The target was the LtfC/p132/Gp6 beta-sandwich domain-containing protein.

Target sequence: MAINPAQKDFTVQRRADFPLTLTFKDGNGDAINLTGYTVAAEVYDESRSTSYGSFAVTYTNRTGGVIDIKLTDTQTAAFTPNELKYDVLLTEPSGDKFYYLEGTLYISEGYTT

Starting minibinder sequence: GEEEIEKRIEELLKKFIVLEIWYEGEDENGEERTMFQYYARFPEEPVSVDLSKPDFTEENKPSQKEIDEAFKEFLREYLREKANQ

Co-folded model of the target and the binder:
Amino acid sequence: MAINPAQKDFTVQRRADFPLTLTFKDGNGDAINLTGYTVAAEVYDESRSTSYGSFAVTYTNRTGGVIDIKLTDTQTAAFTPNELKYDVLLTEPSGDKFYYLEGTLYISEGYTT
Amino acid sequence: GEEEIEKRIEELLKKFIVLEIWYEGEDENGEERTMFQYYARFPEEPVSVDLSKPDFTEENKPSQKEIDEAFKEFLREYLREKANQ
């Protein structure tokens, strides 16, 4: 079975934390148990030649299908381009890999520290 | 017919993967709020369905029932298209 990633763009403030909560459910609204899944999420430039780091992944409620992913203020401080790409890759218990989410990060300059 | 379509919908709902995304954003008035968005994939086709239009706040988000009905309507249209092939 093949899937296409969801498309969602975000604005990320440079030098600020950027958290996301992802919840996985079936079509009946029942939680997908993420036991045996692994999640990886990375930020990269448009040409896919340079990595700008990985989201920290927390399995907040693995059996209940909830994860939190986060870019730290230190990571976003290093986002020198005005636009970056990201994706979220899940490895299913079968070993199959699919990108579930992708998009553009628009980097906004922060002032206050 | 329609009875067959509804039975197929019930079977297909268990196979969908729905991604809910919670994030900090701006509502329709430009105020910063916790926002959420729904995405779903259809397991028998390489297609994703974005069910969150427009982006919602916690205060104005649709009920789960409203989301379920929107998703079922998508499936009805999809199954009618398949039945005409």

Every structure and binding outcome described here came from computation rather than experiment.

The first mutant carried glutamine in place of Trp22, a residue of the binder's first strand that lay against target Thr21 and shared a backbone hydrogen bond with it. When this edit was introduced, predicted binding improved. Glutamine kept both contacts, suggesting that a smaller, polar side chain suited the neighboring threonine. This mutant became the reference, the best design so far and the basis for further edits.

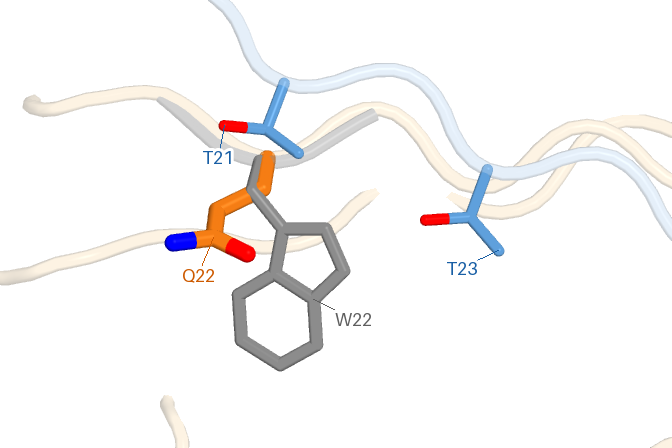
Glutamine in place of binder Trp22, with the old side chain gray, the new one orange, and target Thr21 and Thr23 blue. Only one of the repeated predictions is pictured each time, with dashes for its possible hydrogen bonds; a bond that most other predictions lack is treated as absent in the text.

Lysines in place of Arg76 and Glu77 altered two positions in the binder's second helix that had no stable target contact. The pair left modelled binding essentially where it was. Neither lysine engaged the target, and the reference stood.

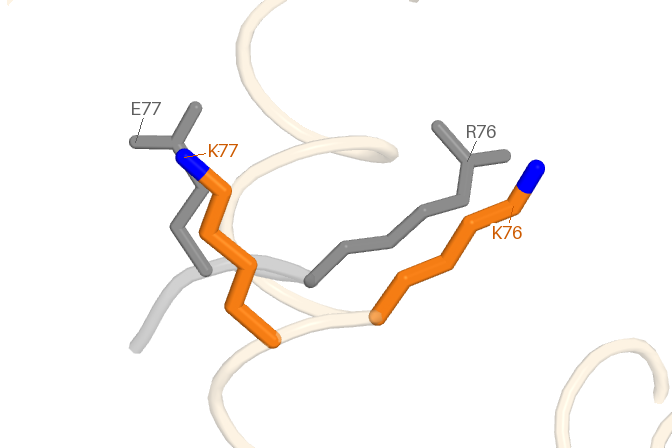
Lysines in place of binder Arg76 and Glu77, with no target residue near enough to draw.

Valine in place of Ser48 changed a residue of the binder's third strand that made no lasting contact. Predicted binding under this edit was preserved. Valine reached target Ala6, apparently to little net benefit, and was not retained.

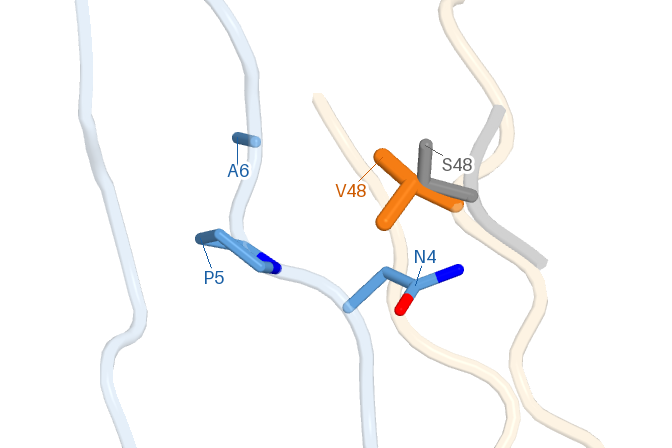
Valine in place of binder Ser48, with target Asn4, Pro5 and Ala6.

Alanine in place of Phe16 shortened a binder loop residue that rested on target Gly27 and formed a backbone hydrogen bond with it. When the edit entered the reference, computed binding improved. Alanine only grazed target Lys25, Asp26 and Gly27, so the contacts did not explain the gain, although a small residue may have let the loop settle more easily. The edit was carried forward.

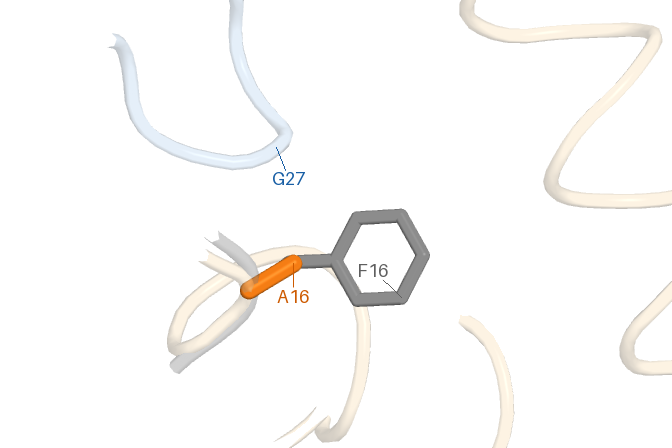
Alanine in place of binder Phe16, with target Gly27.

Lysine in place of Asp68 reversed a charge in the binder's second helix, where aspartate had scarcely reached target Gly27. This pushed predicted binding upward. Lysine lay against target Asn28 and hydrogen-bonded to it, probably because its longer side chain could span the gap to that loop. The edit joined the reference.

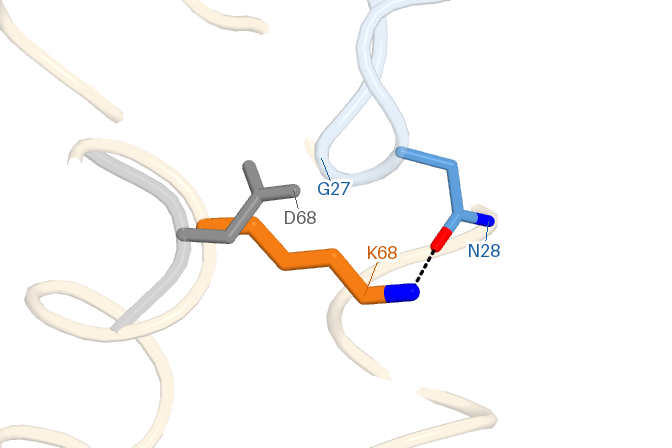
Lysine in place of binder Asp68, with target Gly27 and Asn28.

The next mutant combined tyrosine in place of Ile17 with aspartate in place of Tyr23 on the binder's first strand. The isoleucine had touched target Ile32 and Tyr100, while the original tyrosine had contacted target Lys8 and Phe10, hydrogen-bonding to the former. Modelled binding under these edits was severely impaired. Binder Tyr17 kept the isoleucine's partners and added a hydrogen bond to target Glu92, whereas binder Asp23 touched target Phe10 and Leu20 but lost Lys8. Crowding at position 17 or a charge beside nonpolar residues could have been responsible, but the edits were not separated. Both were discarded.

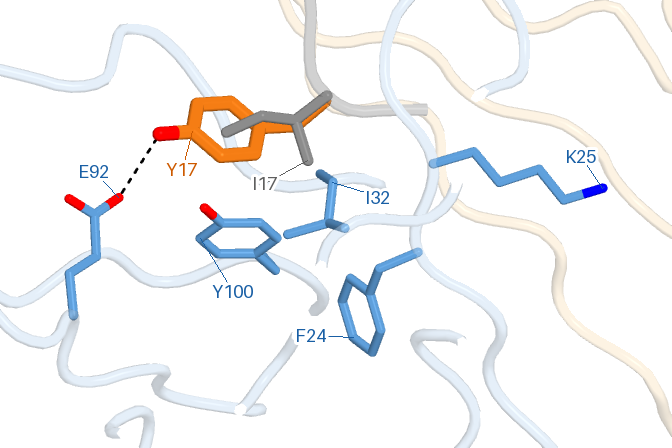
Tyrosine in place of binder Ile17, with target Phe24, Lys25, Ile32, Glu92 and Tyr100.

Threonine in place of Gln37 altered a residue of the binder's second strand that leaned on target Lys8. When it was introduced, predicted binding was essentially unchanged. Threonine maintained the contact, although binder Tyr23 lost its hydrogen bond to the same lysine. The reference kept glutamine.

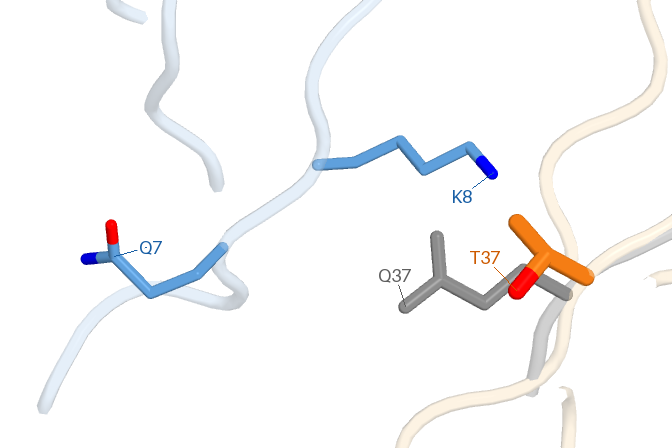
Threonine in place of binder Gln37, with target Gln7 and Lys8.

Glutamate in place of Lys53 reversed the charge of a binder loop residue with no persistent target partner. Computed binding hardly moved. Glutamate also found no partner, consistent with a position outside the interface, and was not adopted.

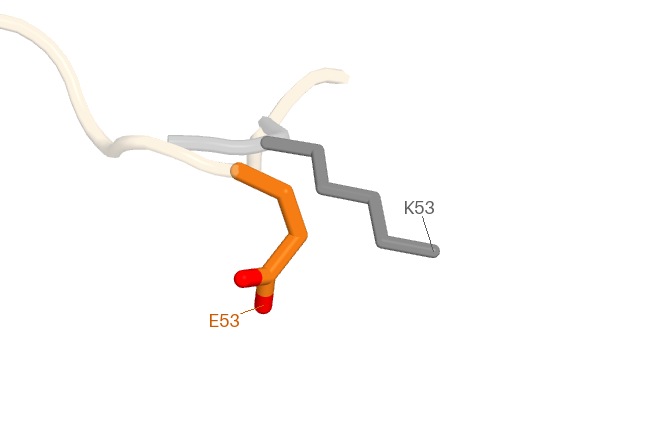
Glutamate in place of binder Lys53, with no target residue near enough to draw.

Tyrosine in place of Ala16 put a ring where the binder had only brushed target Lys25, Asp26, Gly27 and Ile32. Predicted binding under this edit was impaired. The backbone hydrogen bond to target Gly27 returned, but, as with phenylalanine, the bulk may have cost more than the bond supplied. Alanine stayed.

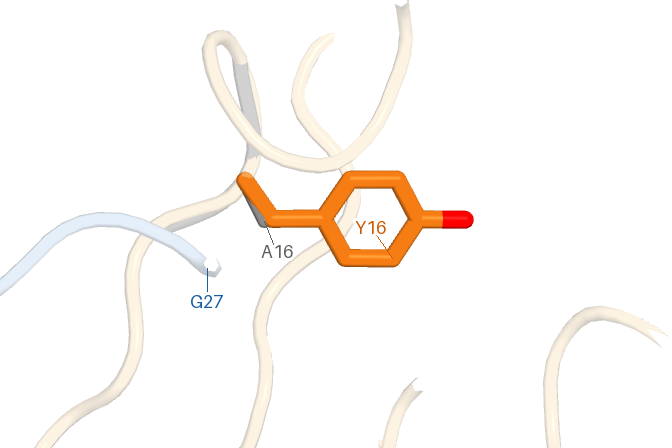
Tyrosine in place of binder Ala16, with target Gly27.

Tyrosine in place of Leu19 enlarged a residue of the binder's first strand that sat against target Leu22 and Phe24. When it was placed in the reference, modelled binding remained about the same. Tyrosine kept target Phe24, exchanged Leu22 for Ala6 and Tyr100, and hydrogen-bonded to the backbone of target Tyr100. Gains and losses perhaps cancelled, and leucine was retained.

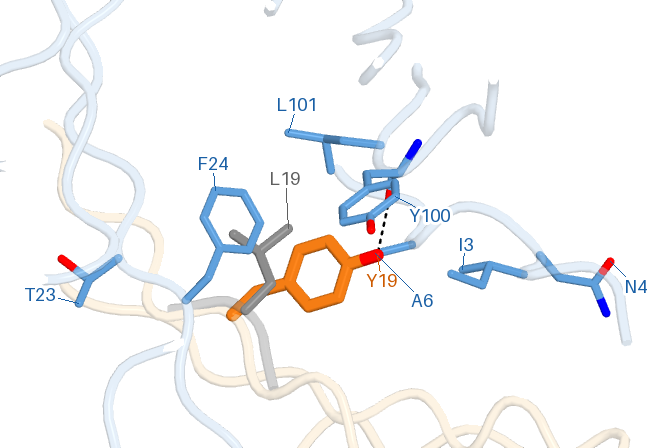
Tyrosine in place of binder Leu19, with target residues including Ala6, Phe24 and Tyr100.

Another mutant paired tryptophan in place of Arg41 with glycine in place of Pro46, on the binder's second and third strands. Arginine had contacted target Ile3 and Tyr100, hydrogen-bonding to the latter, and proline had touched target Met1. Together the edits raised predicted binding. Tryptophan lay against target Ile3, Ala6 and Tyr100 and hydrogen-bonded to the backbone of target Asn4, while glycine made no stable contact. The indole ring plausibly suited this largely nonpolar patch, but neither edit was tested alone. Both were carried forward.

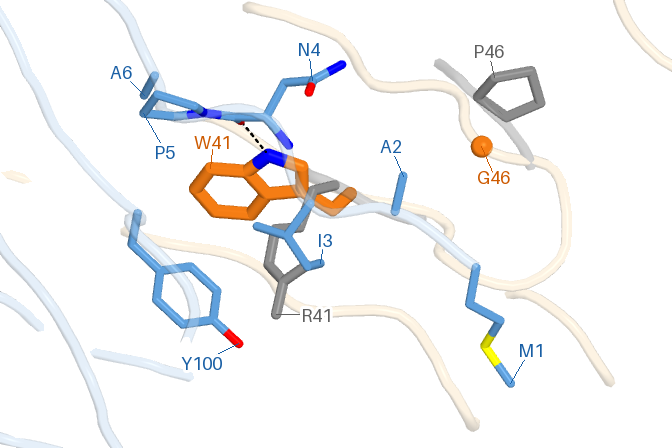
Tryptophan in place of binder Arg41 and glycine in place of binder Pro46, with target Met1 through Ala6 and Tyr100.

Arginine in place of Ala16 was combined with asparagine in place of Leu19. The binder's alanine had skimmed the target loop around Gly27, and its leucine had rested on target Leu22 and Phe24. Computed binding under this pair was greatly weakened. Arginine formed the backbone hydrogen bond to target Gly27, while asparagine lost both leucine contacts and touched target Tyr100. Bulk in the loop, lost hydrophobic packing or both may have been to blame, and neither edit was kept.

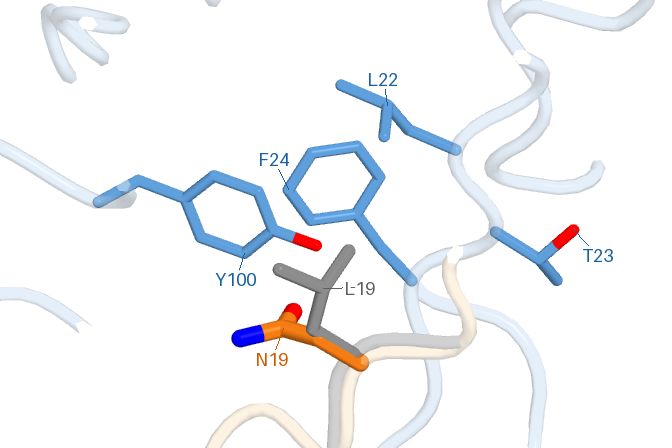
Asparagine in place of binder Leu19, with target Leu22, Thr23, Phe24 and Tyr100.

Glutamine in place of Glu44 neutralized a binder loop residue in marginal contact with target Met1. When it was introduced, predicted binding was left much as before. The contact stayed marginal, suggesting that this charge mattered little, and the reference stood.

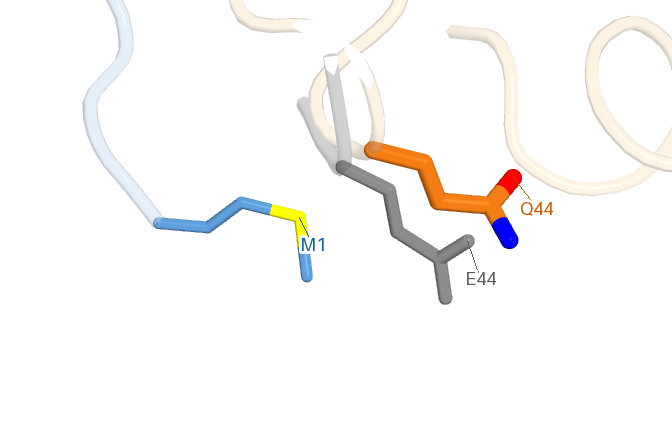
Glutamine in place of binder Glu44, with target Met1.

Valine in place of Leu19 shortened the binder side chain touching target Leu22 and Phe24. This moved modelled binding in neither direction appreciably. Valine held both contacts, so a smaller hydrophobic residue apparently sufficed, though it was not adopted.

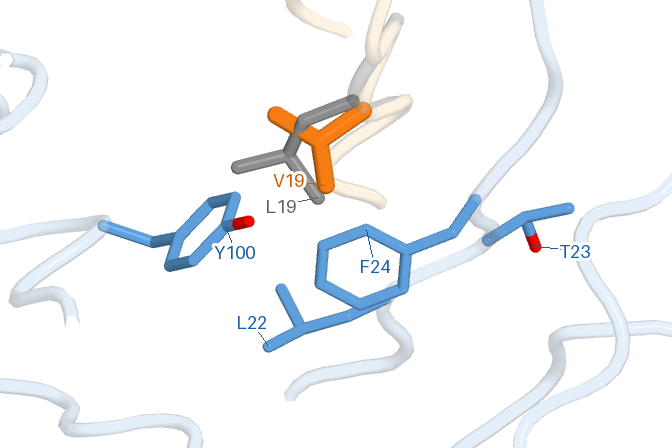
Valine in place of binder Leu19, with target Leu22, Thr23, Phe24 and Tyr100.

Glycine in place of Gln37 removed a binder side chain that lay along target Lys8. Predicted binding under this edit was maintained. The contact disappeared, implying that it had contributed little, and the reference was unchanged.

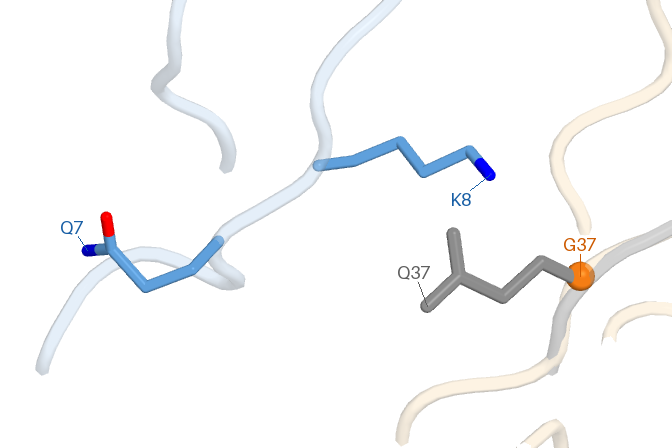
Glycine in place of binder Gln37, with target Gln7 and Lys8.

Glutamate in place of Gln22 added a charge where the binder touched target Thr21 and paired with its backbone. When this edit was made, computed binding stayed about level. Both interactions persisted, suggesting that either polar residue could serve. Glutamine was retained.

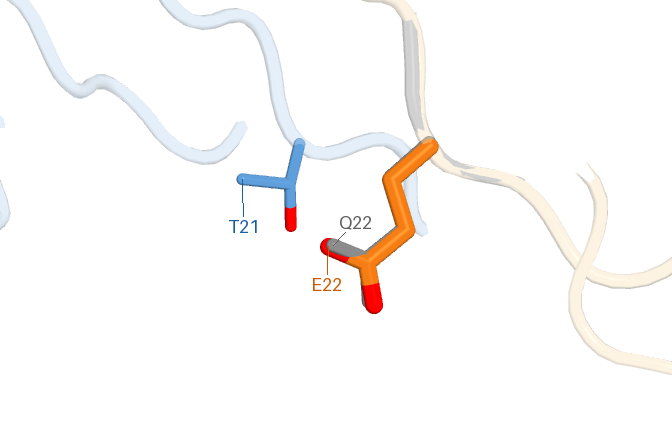
Glutamate in place of binder Gln22, with target Thr21.

The best design overall carried alanine in place of Phe16, glutamine in place of Trp22, tryptophan in place of Arg41, glycine in place of Pro46 and lysine in place of Asp68. Its predicted binding was far better than that of the starting binder, and its interface was modelled with confidence.

Final sequence: GEEEIEKRIEELLKKAIVLEIQYEGEDENGEERTMFQYYAWFPEEGVSVDLSKPDFTEENKPSQKEIKEAFKEFLREYLREKANQ

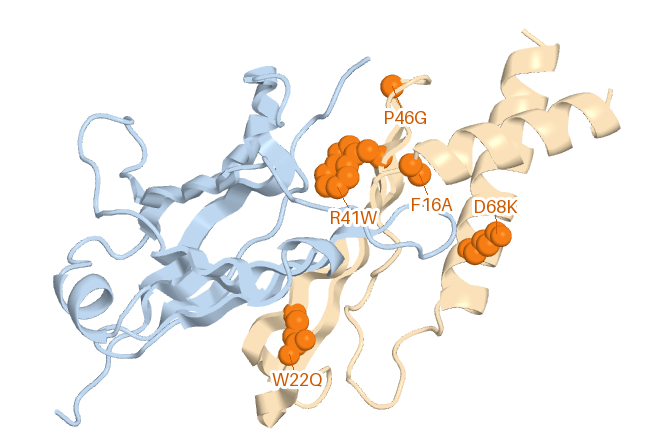
The final complex, with the target pale blue, the binder pale orange and side chains that differ from the start as orange spheres.

Overall, the predictions favored a binder strand whose residues 18, 20 and 22 paired through the backbone with target Lys25, Thr23 and Thr21. Hydrophobic side chains accompanied this pairing: binder Ile17 met target Ile32 and Tyr100, binder Leu19 met target Leu22 and Phe24, and binder Ile21 met target Leu22 and Leu101. Valine and tyrosine were also tolerated at binder position 19. Further along, binder Tyr23 engaged target Lys8 and Phe10, and binder position 22 fared better with glutamine or glutamate than with tryptophan.

Around this strand, the predictions favored a small residue at binder position 16, a lysine at 68 able to reach target Asn28, and tryptophan at binder position 41, tested only with glycine at 46, against the target's N-terminal segment and Tyr100. They disfavored aromatic residues at binder position 16 and, strongly, the binder combinations of Tyr17 with Asp23 and Arg16 with Asn19, each of which enlarged one side chain and put a short polar one against hydrophobic target residues.